# Editing a minibinder against MazG

The target is the nucleoside triphosphate pyrophosphohydrolase MazG from Clostridia.

Target sequence: MEKRTEYTFDDFVEIVRELRKKCPWDSVQTHASLRTCLENESREVLEGISLFEKTGDGENLCEELGDLLLQIVLHSIIAQEEGIFTLEDVISGISEKMKFRHPKIFRPEDKEAATMSWDELKREEHILRKKLANKDRNA

Starting binder: GPSVEEEMARLAALLRQLAEALKAGQAREAAELMVEVQAIAFKNPEESKDLLRGLLRSLDEDQMARVQELMSMGKAHGDPEVLVRVYDEKMQ

Predicted starting complex, target first:
Amino acid sequence: MEKRTEYTFDDFVEIVRELRKKCPWDSVQTHASLRTCLENESREVLEGISLFEKTGDGENLCEELGDLLLQIVLHSIIAQEEGIFTLEDVISGISEKMKFRHPKIFRPEDKEAATMSWDELKREEHILRKKLANKDRNA
Amino acid sequence: GPSVEEEMARLAALLRQLAEALKAGQAREAAELMVEVQAIAFKNPEESKDLLRGLLRSLDEDQMARVQELMSMGKAHGDPEVLVRVYDEKMQ
């Protein structure tokens, strides 16, 4: 089996930033113009899952997940250009949410949180985020 | 070769024709036009941006899906006969 070039996630992000700067089509895309691309790539991922279940071959699923990841990165780069949020904001937000919602893993010393159901943790997280948003508004 | 101004005039005409072909469901014509559009746009990426934005703003959702598919295929294929064949098979 021939070895392929090893790329990291950071390498991929820089490739997409370069495409956003230099590719005439990638450089003019907007969140709105990309709606149909995201819909299509999401559908292709679902089809790739079905193909993998049928055949045991994951090559197509791997490809389709990459195309979906491109959409996430591209939207995040566009948002950063607009001053709305960054890719780092997207990653931090989901990371914080997942750690908060899994206290048995990430807060084992917090016995009260460790006994909460998933729905209770979602409700508590929503309440906490609402309180923080109100505090920032009043600051 | 043609000046940048001549290429932008050609690009504007091509983009109008591409929009009409997309509206009419003319897959072969749209693919042939996309090859010519890509050649000018990649040669003149900065100068082409306003015209490309104009195209994207003029399309409804179905036309947008079709032009986005053509752009993806056109990056991989330069021969319009291959592009048309692949596009038709995918849109069946």
């Amino acid at each position: 089996m021939e070895k392929r070039t090893e790329y990291t996630f950071d390498d991929f992000v820089e490739i997409v930033r370069e495409l956003r700067k230099k590719c005439p089509w990638d450089s003019v895309q907007t969140h709105a113009s990309l709606r149909t691309c995201l819909e299509n790539e999401s559908r292709e991922v679902l089809e790739g899952i079905s193909l993998f279940e049928k055949t045991g071959d994951g090559e197509n699923l791997c490809e389709e997940l990459g195309d979906l990841l491109l959409q996430i990165v591209l939207h995040s780069i566009i948002a950063q250009e607009e001053g709305i949020f960054t890719l780092e904001d997207v990653i931090s937000g989901i990371s914080e949410k997942m750690k908060f919602r899994h206290p048995k893993i990430f807060r084992p010393e917090d016995k009260e949180a460790a006994t909460m159901s998933w729905d209770e943790l979602k409700r508590e997280e929503h309440i906490l985020r609402k309180k923080l948003a109100n505090k920032d508004r009043n600051a | 070769g043609p000046s940048v101004e001549e290429e932008m005039a050609r690009l504007a005409a091509l983009l109008r024709q591409l929009a009409e072909a997309l509206k009419a469901g003319q897959a072969r014509e749209a693919a042939e036009l996309m090859v010519e559009v890509q050649a000018i746009a990649f040669k003149n990426p900065e100068e082409s941006k306003d015209l490309l934005r104009g195209l994207l703003r003029s399309l409804d959702e179905d036309q947008m899906a079709r032009v986005q598919e053509l752009m993806s295929m056109g990056k991989a294929h330069g021969d319009p006969e291959v592009l048309v064949r692949v596009y038709d098979e995918k849109m069946q």

All structures and binding effects here are computed predictions, not experimental measurements.

## Variant 1: V to I at position 37, N to H at 44, E to D at 69

Binder V37 rests against target W25, while binder N44 and E69 make no lasting contact. Are these edits likely to reinforce the interaction?

Prediction: No, it likely stays about the same. Binder I37 only grazes target W25, and the other two remain uninvolved. Only improvements carry forward, so the starting binder remains the parent sequence.

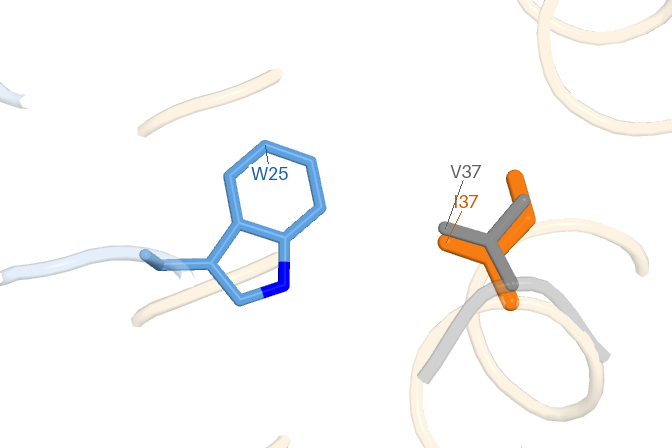
V to I at position 37 beside target W25, with the old side chain gray, the new orange and the target blue. Throughout, dashed lines are the polar contacts of just the one model drawn; the text counts only contacts that most of the models share.

## Variant 2: F to L at position 42, K to I at 49, M to V at 71

Binder F42 touches target C23 and P24; binder K49 and M71 meet target V28 and W25, respectively. Would binding be unaffected?

Prediction: No, it would drop sharply. No reliable bound arrangement emerges. The shorter side chains may fail to reach their partners.

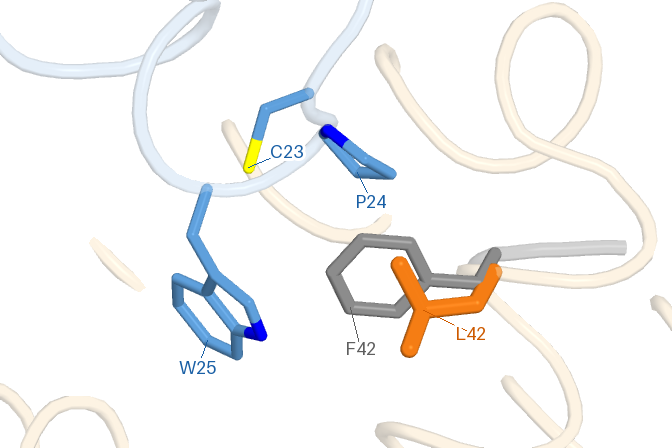
F to L at position 42, with target C23, P24 and W25.

## Variant 3: F to W at position 42, K to L at 49, M to N at 64

Binder F42, K49 and M64 cover target C23, P24, V28 and S33. How does affinity respond?

Prediction: It decreases greatly. The binder cannot be placed with confidence. Tryptophan may be too bulky at 42, though any of the edits could be responsible.

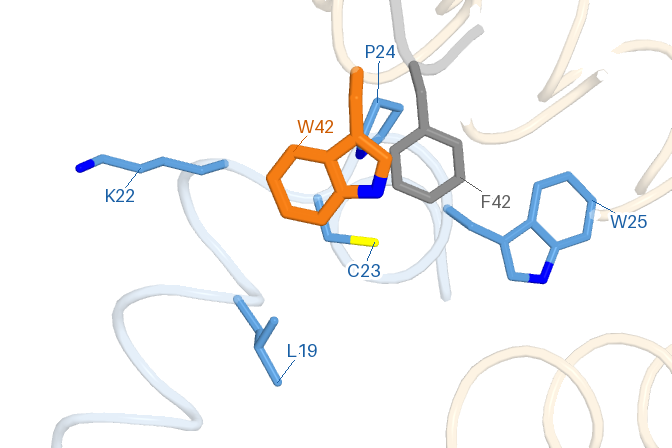
F to W at position 42, near target C23, P24 and W25.

## Variant 4: F to R at position 42, L to F at 56, M to L at 71

Binder F42 lies against target C23 and P24, L56 against target V28, and M71 against target W25. Is a stronger interaction likely?

Prediction: No, it is likely much weaker. Binder F56 reaches target W25, V28, Q29 and S33, and binder L71 keeps its partner, but R42 loses its hold. Losing that nonpolar packing may outweigh the gains.

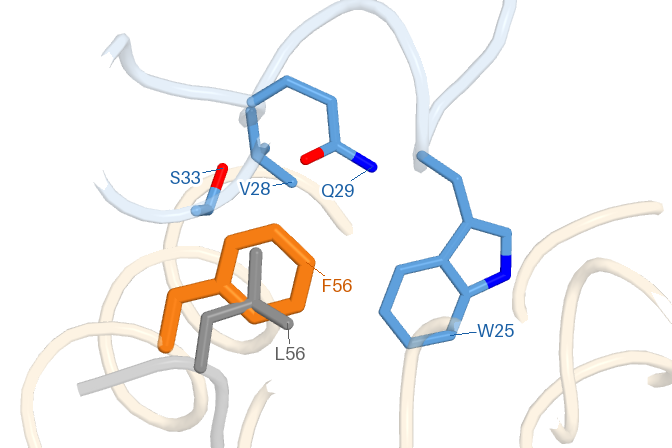
L to F at position 56, among target W25, V28, Q29 and S33.

## Variant 5: L to S at position 56, Q to M at 68, M to I at 71

Binder Q68 hydrogen-bonds to target Q29 and the S33 backbone; binder L56 and M71 touch target V28 and W25. Would these edits leave binding unchanged?

Prediction: No, it would fall steeply. No dependable complex forms. Methionine cannot replace glutamine's hydrogen bonds, which is one possible cause.

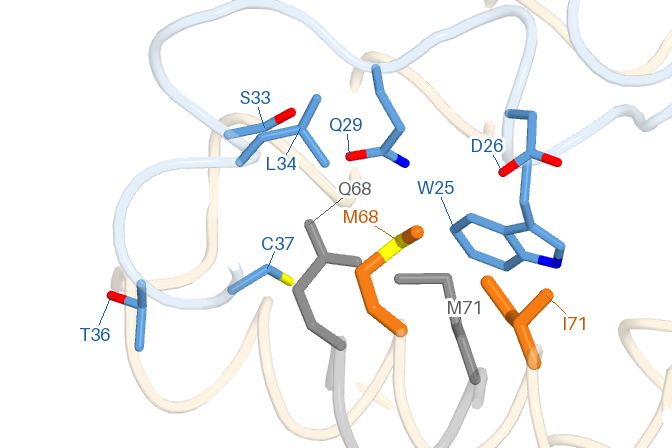
Q to M at position 68 and M to I at 71, near target W25, Q29 and S33.

## Variant 6: K to R at position 49, L to I at 56, E to I at 61

Binder K49 and L56 touch target V28, and binder E61 sits near the like-charged target E39. What happens to affinity?

Prediction: It decreases. Both contacts with target V28 persist, binder R49 hydrogen-bonds to target K21's backbone, and binder I61 brushes target R35 and T36. These contacts do not explain the loss.

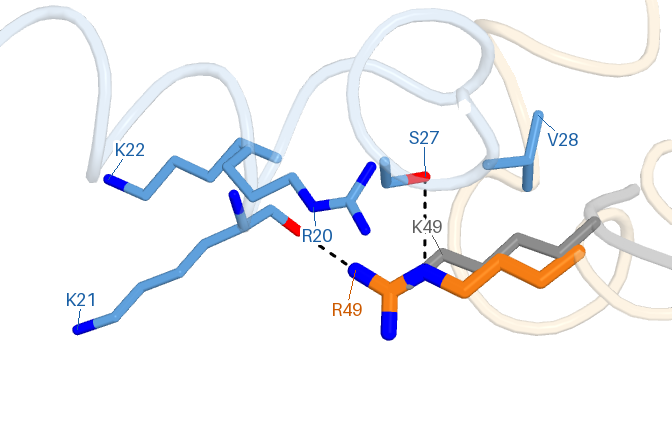
K to R at position 49, near target K21 and V28.

## Variant 7: Q to W at position 38, E to W at 46, Q to F at 68

Binder Q38 and Q68 supply hydrogen bonds to target W25, Q29 and S33; binder E46 skims target K21. Are three aromatic rings likely to reinforce the interaction?

Prediction: No, they likely undermine it severely. The binder's placement becomes uncertain, perhaps through crowding and lost hydrogen bonds.

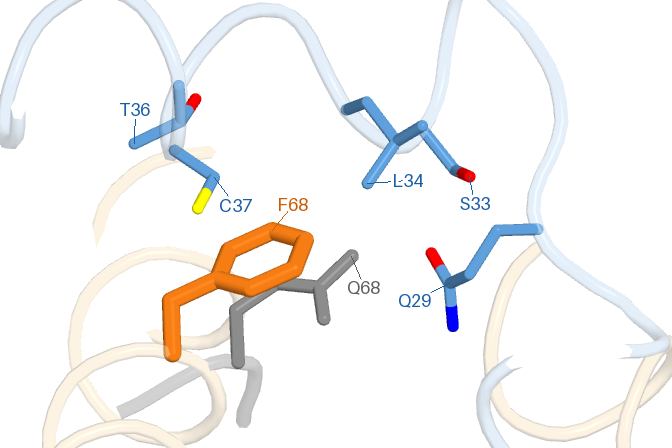
Q to F at position 68, near target Q29, S33 and C37.

## Variant 8: F to Y at position 42, E to L at 61, A to F at 65

Binder F42 covers target C23 and P24, E61 neighbors target E39, and A65 touches target T36. Would binding stay the same?

Prediction: No, it would drop. Binder Y42 keeps both partners, L61 and F65 meet target T36, and F65 also reaches target N40. With contacts added, the cause is unclear.

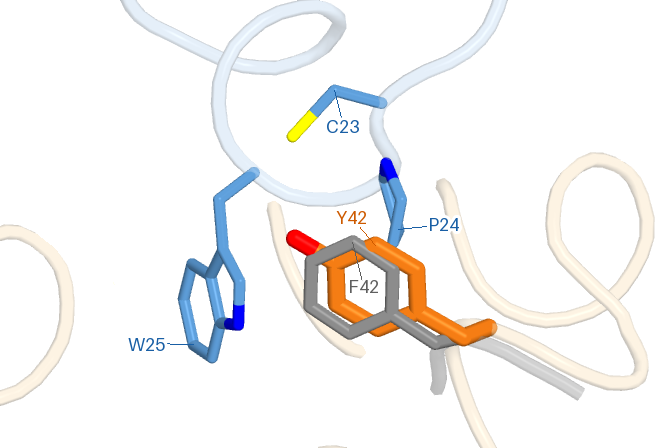
F to Y at position 42, with target C23, P24 and W25.

## Variant 9: V to I at position 37, F to Q at 42, N to H at 44

Binder V37 and F42 span target C23 to W25, while binder N44 sits in a loop without lasting contact. How is affinity affected?

Prediction: It decreases. Binder Q42 hardly reaches target P24, and binder I37 and M34 leave target W25. The other two edits appeared harmless in variant 1, so losing F42 is the probable cause.

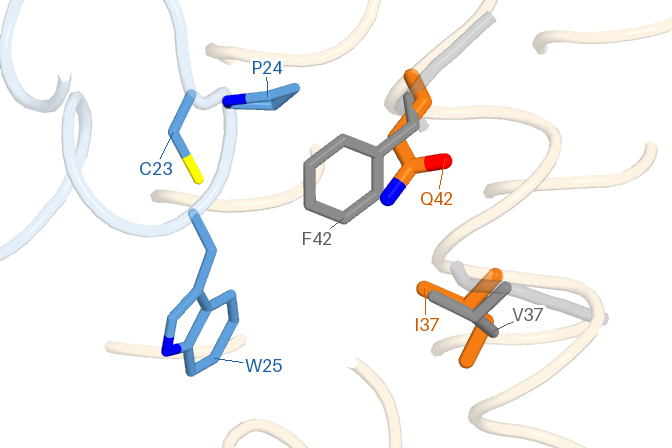
F to Q at position 42 and V to I at 37, with target C23, P24 and W25.

## Variant 10: A to Q at position 41, F to M at 42, R to Q at 53

Binder A41 and F42 share target P24, and binder R53 leans on target V28. Is the interaction likely to strengthen?

Prediction: No, it likely weakens greatly. No convincing bound structure results. Glutamine at 41 may be too large and polar beside the target's proline.

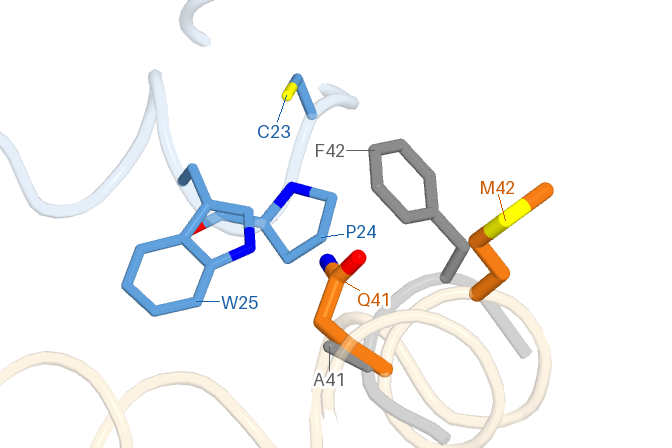
A to Q at position 41 and F to M at 42, overlaid on the parent's pose near target C23, P24 and W25.

## Variant 11: P to K at position 45, L to V at 56, M to F at 64

Binder P45, L56 and M64 touch target P24, V28 and S33, respectively. Would binding be unaffected?

Prediction: No, it would drop sharply. The docking is unresolved. Proline may help shape the start of the binder's third helix, but its effect is not isolated.

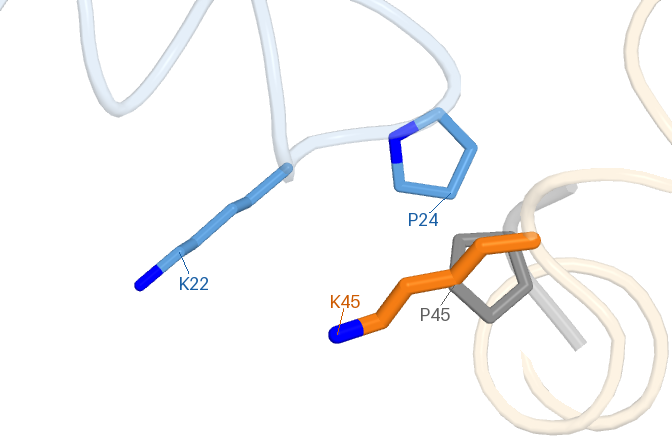
P to K at position 45, beside target K22 and P24.

## Variant 12: A to Y at position 41, P to K at 45, K to T at 49

Binder A41 and P45 meet target P24, and binder K49 meets target V28. What is the effect on affinity?

Prediction: It decreases greatly. No trustworthy arrangement appears, possibly because larger side chains fill the space that target P24 needs.

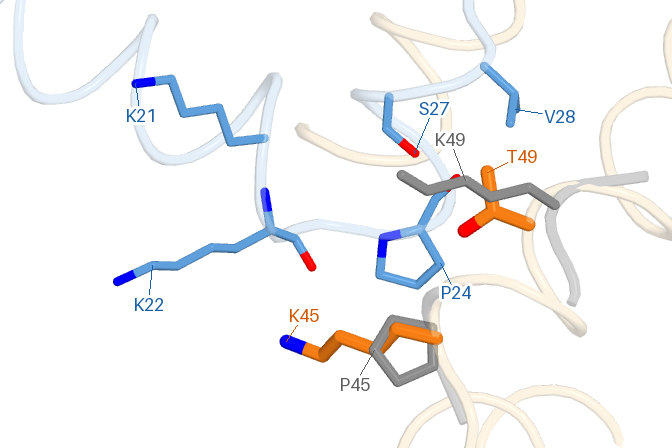
P to K at position 45 and K to T at 49, overlaid on the parent's pose near target P24 and V28.

## Variant 13: Q to I at position 38, M to A at 71, G to A at 74

Binder Q38 hydrogen-bonds to target W25, which binder M71 also touches; binder G74 has no lasting contact. Are these edits likely to reinforce the interaction?

Prediction: Yes, it is likely reinforced, and this becomes the parent sequence. Binder I38 leaves target W25, but A71 still touches it, V67 joins in and Q68 gains a hydrogen bond to it. Alanine may give the ring room at 71 and steady the helix at 74, though no edit is tested alone.

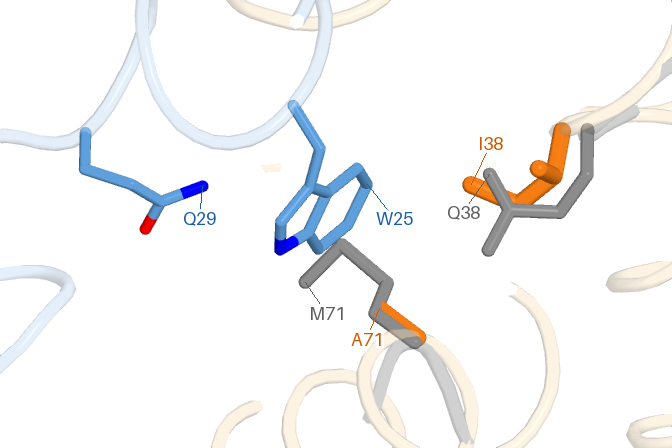
M to A at position 71 and Q to I at 38, with target W25 and Q29.

## Variant 14: F to R at position 42, K to G at 49, M to L at 64

Binder F42 contacts target C23 and P24, K49 target V28, and M64 target S33 and T36. Would binding hold steady?

Prediction: No, it would fall steeply. The binder shifts: its R42 and G49 scarcely touch the target, and L64 keeps only target S33. Thinner packing probably contributes.

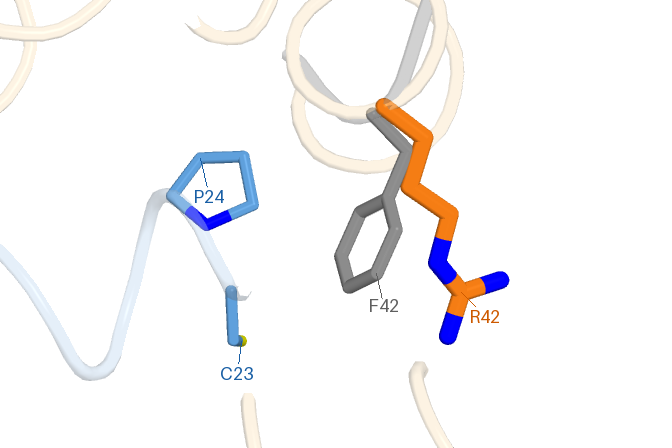
F to R at position 42, beside target C23 and P24.

## Variant 15: E to R at position 32, K to M at 75, V to K at 86

Binder K75 forms a salt bridge with target D26; binder E32 and V86 have no regular partner. How does affinity change?

Prediction: It increases, and all three edits enter the parent sequence. Binder M75 trades the salt bridge for contact with target W25, which binder M34 releases. Flexible, nonpolar methionine plausibly suits the ring, though the other edits may contribute.

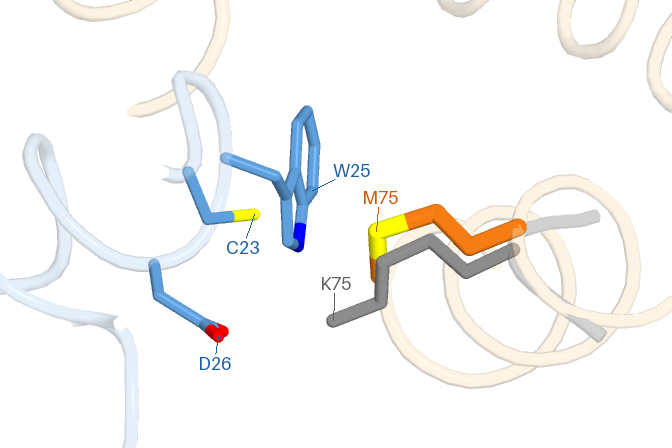
K to M at position 75, with target C23, W25 and D26.

## Variant 16: I to M at position 38, L to Q at 52, A to Q at 65

Binder L52 bridges target P24, W25 and V28; binder A65 touches target T36, and I38 has no partner. Is a stronger interaction likely?

Prediction: No, it is likely far weaker. Binder M38 reaches target W25 and Q65 hydrogen-bonds to target N40, but Q52 retains only target V28. Binder F42, P45 and L55 also lose contacts, suggesting that polarity at 52 disrupts the nonpolar center.

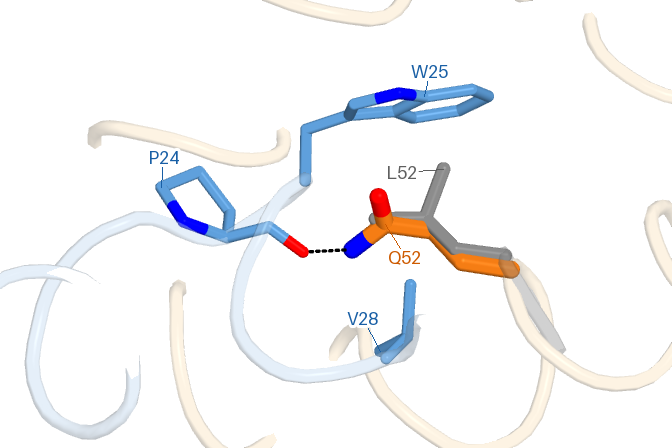
L to Q at position 52, among target P24, W25 and V28.

## Variant 17: L to K at position 56, M to K at 75, P to T at 80

Binder L56 touches target W25 and V28, M75 touches target W25, and P80 makes no lasting contact. Would binding be unaffected?

Prediction: No, it would drop sharply. The complex is poorly defined. Earlier parents accommodate K75, so charge at 56 is a likelier culprit, although the edit at 80 may matter.

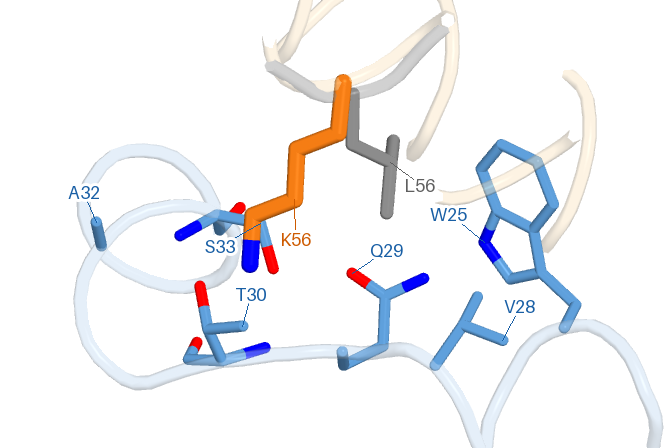
L to K at position 56, overlaid on the parent's pose near target W25 and V28.

## What the target wants

The best design is variant 15, which includes the edits of variant 13 and is predicted to bind far better than the start.

Final binder: GPSVEEEMARLAALLRQLAEALKAGQAREAARLMVEVIAIAFKNPEESKDLLRGLLRSLDEDQMARVQELASMAMAHGDPEVLVRKYDEKMQ

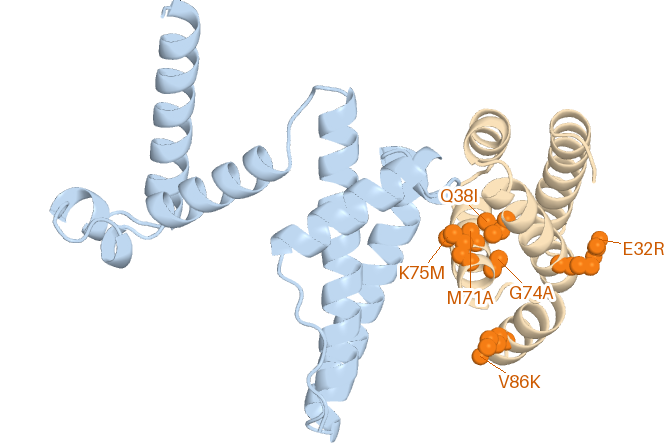
The final complex, with the target pale blue, the binder pale orange and side chains that differ from the start as orange spheres.

The predictions favor a nonpolar cradle around target P24, W25 and V28. On the binder, that means small A41 and P45, phenylalanine at 42, and leucines at 52, 55 and 56, with V67, A71 and M75 also lining the target's tryptophan. Long binder side chains at 49 and 53 flank target V28, while binder Q68 supplies hydrogen bonds to target W25, Q29 and S33.

Because edits come in groups, the cautions are inferences: the predictions disfavor replacing binder F42 or Q68, enlarging 41 or 45, and placing polar or charged groups at 52 or 56. Extra contacts at the rim do not appear to compensate for a disturbed center.